# Refining an antibody against benzoyl-CoA oxygenase

Our target is benzoyl-CoA oxygenase from an Acidobacteriota bacterium, or possibly one domain of it.

Target sequence: MLVERELIHDPKSGTASLWSALREVMDPEVPVSLVDLGLIYDVRRLKGRVEVDLSFTATACPAMNFIQEDIRERLLAEPGIKEVSTQVVWEPPWTPDRISETGKKQLEGFGISL

Starting antibody Fv: VH: EVQLVESGGGLVQPGKSLKLSCEASGFSIRSSYMHWVRQAPGRGLESVAYISGFGSKTKYADAVKGRFTVSRDNAKNLLFLQMNILKSEDTAMYYCARIKQRSEYWGQGTMVTVSS VL: DIQMTQSPSSLPASLGDRVTINCQASQDIEKYLNWYQQKPGKAPKLLIYYASNLADGVPSRFSGSGSGRDSSFTISSLESEDIGSYYCQQVFSALFTFGPGTKLEIK

In silico complex, binder last:
Amino acid sequence: MLVERELIHDPKSGTASLWSALREVMDPEVPVSLVDLGLIYDVRRLKGRVEVDLSFTATACPAMNFIQEDIRERLLAEPGIKEVSTQVVWEPPWTPDRISETGKKQLEGFGISL
Amino acid sequence: EVQLVESGGGLVQPGKSLKLSCEASGFSIRSSYMHWVRQAPGRGLESVAYISGFGSKTKYADAVKGRFTVSRDNAKNLLFLQMNILKSEDTAMYYCARIKQRSEYWGQGTMVTVSS
Amino acid sequence: DIQMTQSPSSLPASLGDRVTINCQASQDIEKYLNWYQQKPGKAPKLLIYYASNLADGVPSRFSGSGSGRDSSFTISSLESEDIGSYYCQQVFSALFTFGPGTKLEIK
């Protein structure tokens, strides 16, 4: 039984505010949100409980713990959210193709080539 | 409670060097990119330097490029600005800041006066 | 670098007035624009982020709007405590550049 997946099937009406909130969570190295960098793979919600799938570009990223803490802090500030868990996923591997158009423009303006 | 406290300002002669410090408390500086922003007396705000959370990336305003170096000591929760070959136009109040979209922290500033 | 301009540079106003300050960016910055208030001798205080979102603890008489290259900031009814300088800042791409400022003064 995968009860959490029933809420995901509703076309993000239950998670739209969570995705918007995650656009306020910035990478610690570049001033681009985790969403625009394509690092947030999925957001699932069951009532007050949220699960976030995120990826990283390397398995030994030193930022992993405090990025997960930042996600938790931001989402717990949303109305009705009681509990947030994050899990790191490595499949599919992250590639630059996942970066949004906004993210590409921000990185280019920052001087990072894609 | 979050605080940023700058220090190391003062009166210095042109061509000399000065190192500013910023001590953070109430959050881990490692968690964020950081900025130095300055304001000359009676003038507007000017971004001076940017440093990424682990220090691997830096950016500088054209006016200070090659003369100023931003650095950080994450273990001690400190941010630094090394200012070399100071000019009179570098006279300003210097702020360290964490400028993130929703959440911002600013120090009180430290005054640097470059005058003979 | 993204260049920012502001108008007016100086704005004399009376208490109770509606005050509007405009900001323009040299390129499309979407809604990645902040507004700050600065009192003499103090650090800047964030008022508006993401063009229109009110920062925590900021009175509702302050508002912002705009997207792309043009943004505006409004005080609906000026109070004496609102006197100071106001700056826009793009936060689209580092370095985060500021507008030149607007000095708001009592007429």

The site includes the loop from M26 to P31 and helical residues such as E24, F66, D70, K105 and F110. Target residues carry no prefix, while H: and L: mark the antibody's heavy and light chains, each numbered sequentially.

Every effect comes from a model's assessment of the interface, so structures and outcomes alike are computed, not measured. Each step mutates the best design so far, the incumbent, and is compared with it.

## Step 1: H:S56N

We begin in CDR-H2, where H:S56 hydrogen-bonds to E29. Asparagine is predicted to be advantageous, and we carry it forward. It only grazes E29, while H:S28 gains contact with F66. These contacts do not clearly explain the gain.

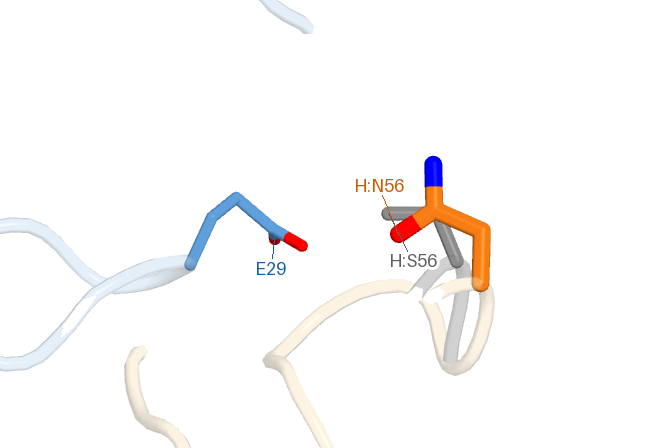
H:S56N beside E29, with the old side chain gray, the new one orange and target residues blue. The close-ups each come from a single predicted structure, whose polar contacts are dashed; the text goes by what most predictions agree on, which may be fewer bonds.

## Step 2: H:R30S

In CDR-H1, H:R30 rests against F66. Serine is predicted to be harmless, and the incumbent stays. The contact nearly vanishes, which suggests it contributes little.

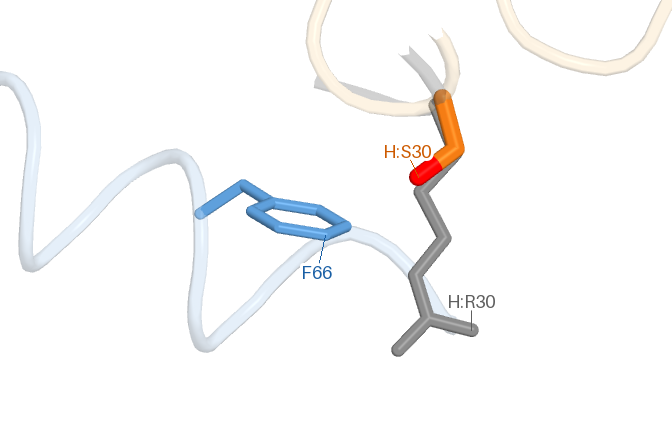
H:R30S beside the target's F66.

## Step 3: H:G53P and L:A94P

Now take two prolines. The backbone of H:G53 hydrogen-bonds to P28 and E29, and L:A94 in CDR-L3 touches F110. The pair is predicted to be tolerated, without displacing the incumbent. H:P53 lies against P28 and F66, and L:P94 against P31, so new packing may offset the lost bonds.

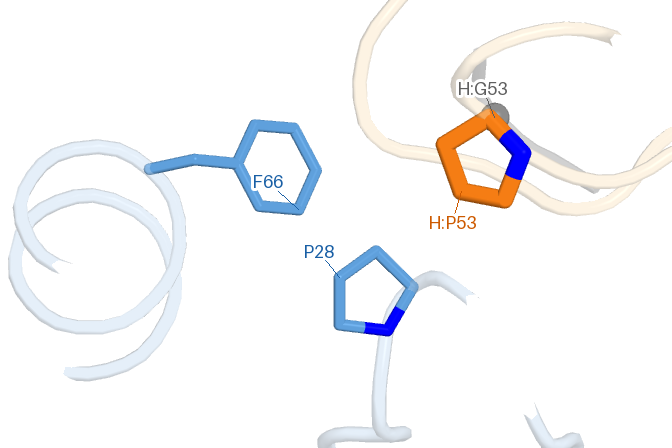
H:G53P near P28 and F66, with the old binder overlaid on the new pose.

## Step 4: H:Y50I and H:K100F

H:Y50 in CDR-H2 bonds to the E29 backbone and touches P31 and F110. H:K100 in CDR-H3 meets M26 and forms a salt bridge with D70. Replacing both is predicted to be severely damaging. No reliable pose emerges, so we can only suspect the loss of polar anchors.

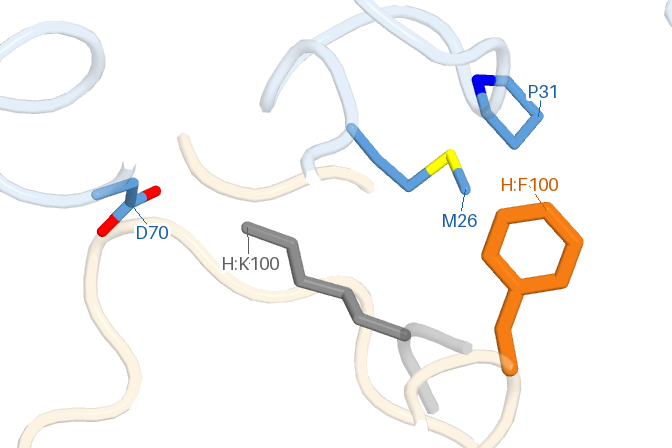
H:K100F with M26, P31 and D70.

## Step 5: H:G53Y and H:Q101D

We return to H:G53, bonded to P28 and E29, and add H:Q101, which touches M26 from CDR-H3. This combination is computed to be unfavorable. Tyrosine reaches F66, but both it and H:S52 lose their E29 bonds, and aspartate sits near the negative E24. Either mutation could be responsible.

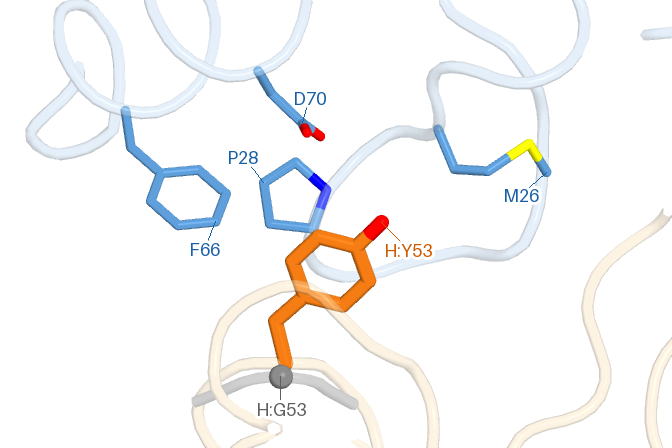
H:G53Y among M26, P28, F66 and D70, with the old binder overlaid on the new pose.

## Step 6: H:S52H

H:S52 sits against E29 and hydrogen-bonds to it. With histidine, predicted binding is much weaker. The model cannot place the antibody with confidence; plausibly, a ring does not fit where the small hydroxyl does.

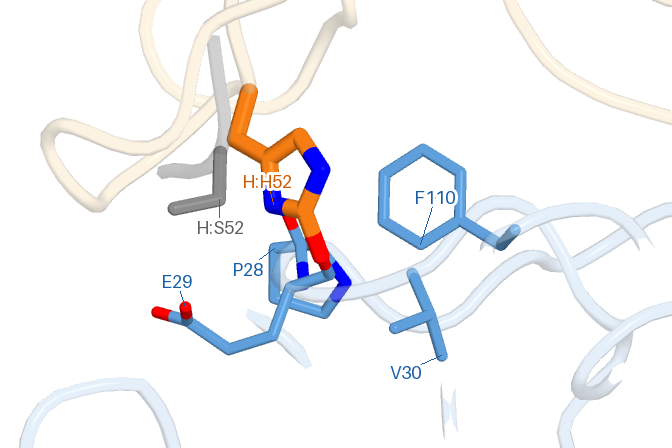
H:S52H with P28, E29, V30 and F110.

## Step 7: L:Y49G

Next comes a framework residue, L:Y49, which leans on E24. Glycine is predicted to destabilize the complex. Little of that contact survives, and H:K100 and L:S93 lose contacts too, so the ring may help seat the wider interface.

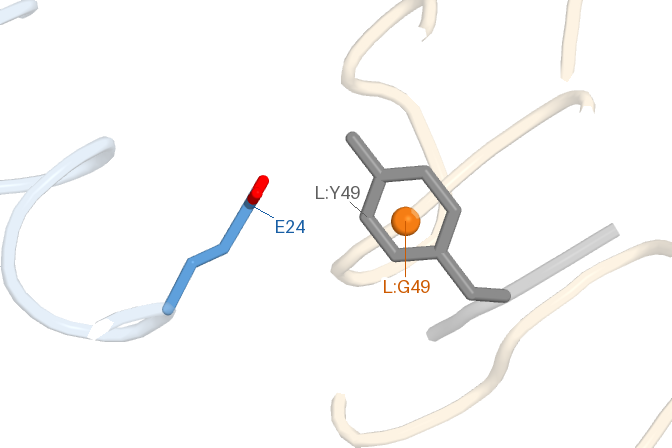
L:Y49G beside the target's E24.

## Step 8: H:Y33V

H:Y33 in CDR-H1 spans M26, P28, V30 and P31, with a backbone bond to P28. Valine is predicted to be harmful. It touches only E29, and is probably too short to cover the loop.

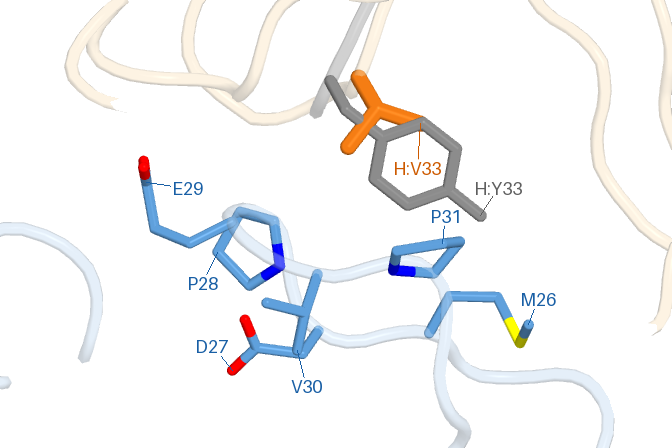
H:Y33V against the target loop from M26 to P31.

## Step 9: H:G55R and L:S93Y

H:G55 in CDR-H2 has no consistent partner, while L:S93 in CDR-L3 bonds to the backbones of G109 and F110. Together the mutations are predicted to stabilize the complex, and both join the incumbent.

H:R55 lies against E29 and bonds to it through its own backbone. L:Y93 gives up the serine's bonds but stays on G109, and L:E30 gains a salt bridge with K105. A fuller grip on E29 may help, though we cannot credit either mutation alone.

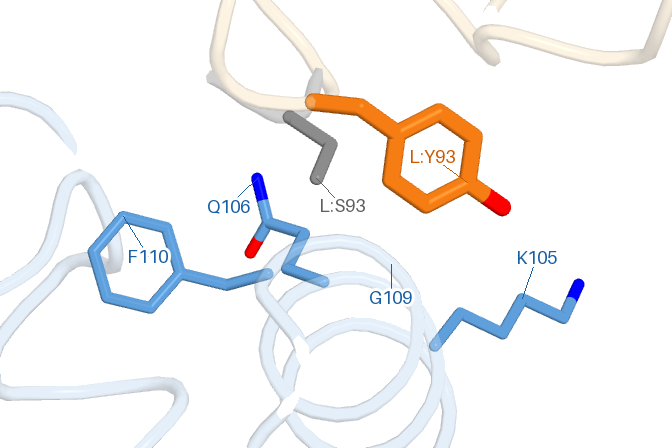
L:S93Y with K105, Q106, G109 and F110.

## Step 10: H:S31K

H:S31 in CDR-H1 touches F66. Lysine is computed to be neutral, so we keep serine. The lysine retains F66 and adds a salt bridge with E69, perhaps offset by the cost of ordering a long, hydrated side chain.

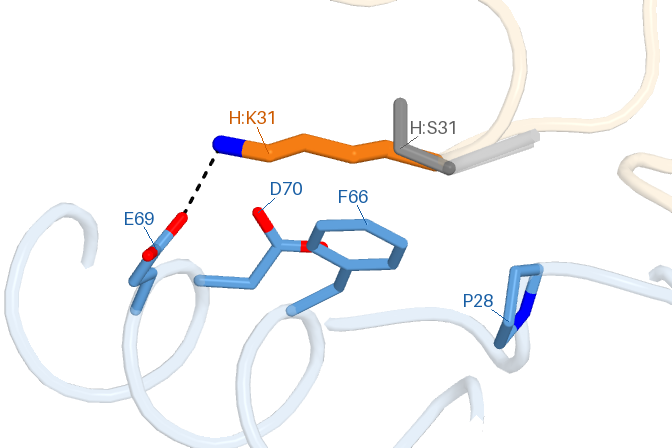
H:S31K with P28, F66, E69 and D70.

## Step 11: H:Y33Q

Back to H:Y33, which covers M26, V30 and P31. With glutamine, predicted binding is weaker. It bonds to the D27 and V30 backbones but leaves M26, and H:G53 loses its E29 bond. The new hydrogen bonds apparently do not make up for the ring.

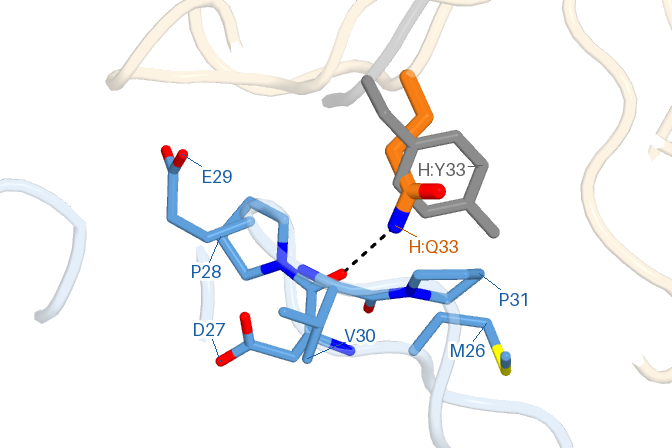
H:Y33Q against target residues M26 through P31.

## Step 12: H:S31V

Now valine replaces H:S31, beside F66. The mutation is computed to be unfavorable. Valine still touches F66, and H:S28 loses that contact, but the same happens with lysine. The contacts leave this unexplained, though branching near the backbone may fit poorly.

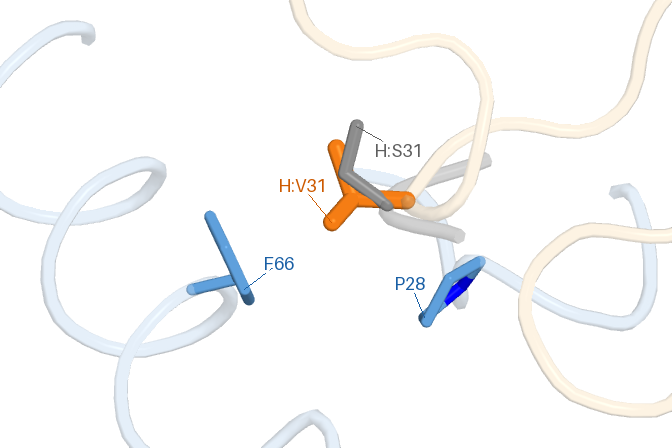
H:S31V near P28 and F66.

## Step 13: H:R102E

H:R102 in CDR-H3 lies against R74, positive beside positive. Reversing its charge is predicted to be very damaging. The glutamate ends up against E24 instead, negative beside negative. That repulsion may contribute, and it reminds us to consider every charged neighbor.

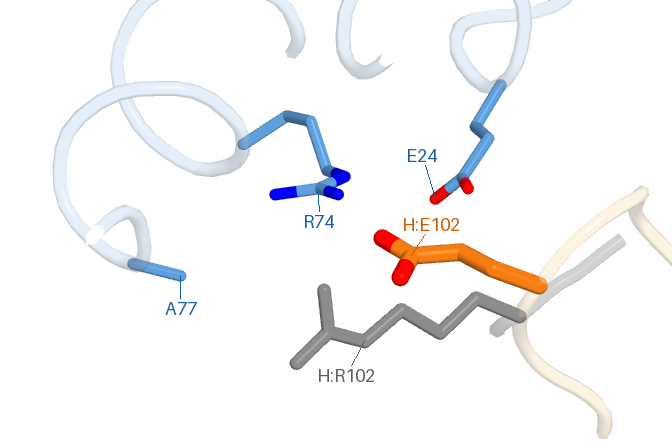
H:R102E with E24, R74 and A77.

## Step 14: H:Y33Q and L:Y32F

We again replace the ring covering M26, V30 and P31, and also mutate L:Y32 in CDR-L1, which bonds to D36 and touches T102. The pair is predicted to be tolerated, and the incumbent stands.

Glutamine behaves as before, while L:F32 loses the D36 bond and adds contact with Q106. Since H:Y33Q alone fares worse, L:Y32F appears to compensate, perhaps through that packing.

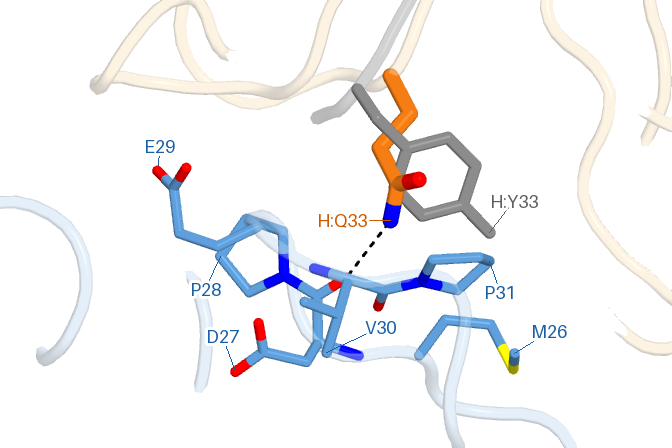
H:Y33Q alongside the target's M26 to P31 loop.

## Step 15: L:E30R

L:E30 in CDR-L1 hydrogen-bonds to T102 and pairs with K105. Arginine is predicted to be harmful. Both interactions disappear and a positive charge now faces K105, likely turning attraction into repulsion.

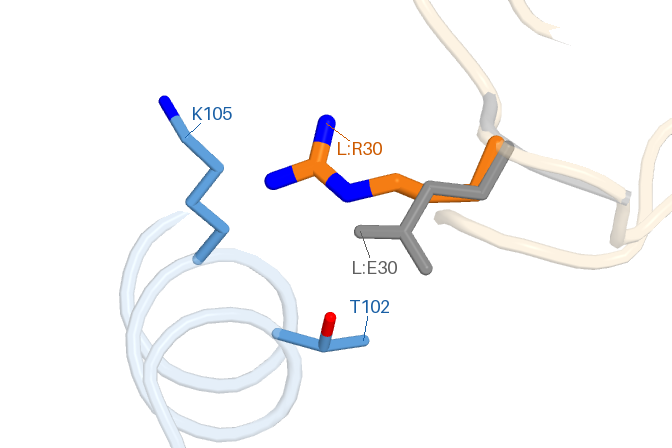
L:E30R near T102 and K105.

## Step 16: H:Y50H and H:R102F

H:Y50 engages E29, P31 and F110, and H:R102 rests on R74. These mutations are predicted to destabilize the complex greatly. Phenylalanine stays on R74, but histidine makes no lasting contact, and H:Y33 loses part of its hold. Weaker anchoring of the loop is plausible, although either mutation may contribute.

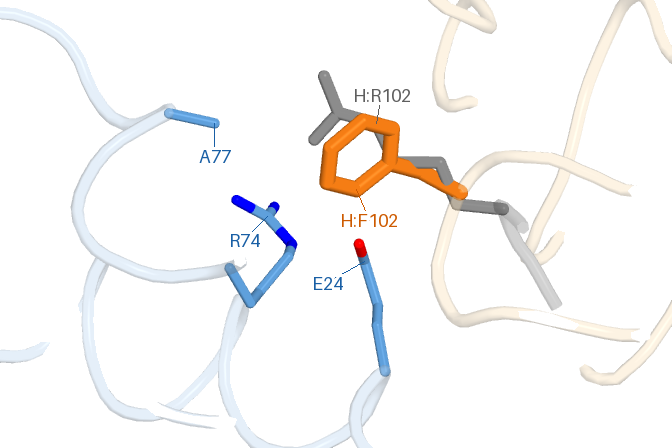
H:R102F with E24, R74 and A77.

## Step 17: H:Y33L and H:R55H

Here both residues meet the same loop, H:Y33 over M26, V30 and P31, and H:R55 at E29. The pair is computed to be highly unfavorable. Leucine touches only P28 and P31. Histidine bonds to E29, but H:S52 and H:G53 no longer do. Reduced coverage and a disturbed network may both matter.

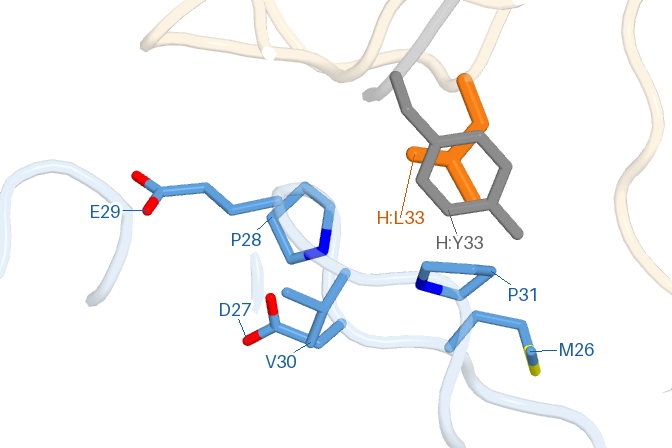
H:Y33L against target residues M26 through P31.

## Step 18: H:R102F and L:Y93K

H:R102 contacts R74, and L:Y93 contacts G109. With both replaced, predicted binding is far weaker. Phenylalanine shifts to E24 and M26, and lysine forms a salt bridge with E108. Meanwhile CDR-H2 loses contacts with E29 and F110, which may outweigh those gains.

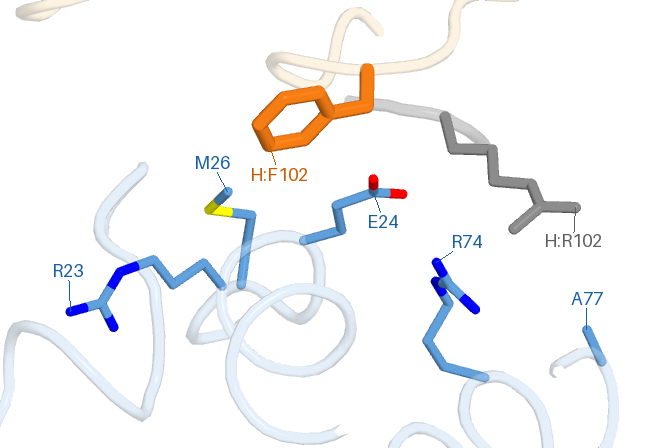
H:R102F among R23, E24, M26, R74 and A77.

## The final design: H:G55R, H:S56N and L:S93Y

Our best design carries these three mutations. Its interface is modelled with confidence, and its predicted binding is stronger than at the start.

Final sequences: VH: EVQLVESGGGLVQPGKSLKLSCEASGFSIRSSYMHWVRQAPGRGLESVAYISGFRNKTKYADAVKGRFTVSRDNAKNLLFLQMNILKSEDTAMYYCARIKQRSEYWGQGTMVTVSS VL: DIQMTQSPSSLPASLGDRVTINCQASQDIEKYLNWYQQKPGKAPKLLIYYASNLADGVPSRFSGSGSGRDSSFTISSLESEDIGSYYCQQVFYALFTFGPGTKLEIK

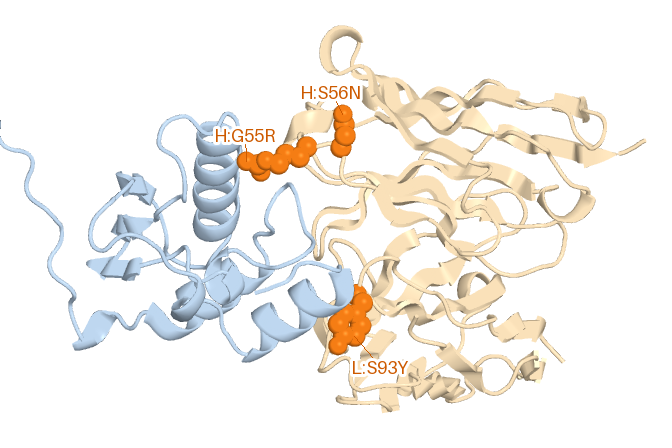
The final complex, with the target pale blue, the antibody pale orange and mutated side chains as orange spheres.

So what does this target want? The predictions favor surrounding E29 with hydrogen bonds, from a small serine at H:52 and the backbone of H:53 to H:55. They favor tyrosines at H:33 and H:50 to cover the loop around P31, and another at L:49 against E24. Asparagine is preferred at H:56, as is the pairing of arginine at H:55 with tyrosine at L:93.

Among the charges, they favor glutamate at L:30 facing K105 and arginine at H:102 near E24 and R74. Lysine at H:100, facing D70, may matter too, though it is only tested in a pair. Near F66 there is more freedom, with serine accepted at H:30 and lysine, but not valine, at H:31.

The predictions argue against bulk at H:52, removing those aromatic rings, and reversing the charge at L:30 or H:102. They also suggest that a new salt bridge or hydrogen bond is seldom worth loosening the hold on the E29 loop.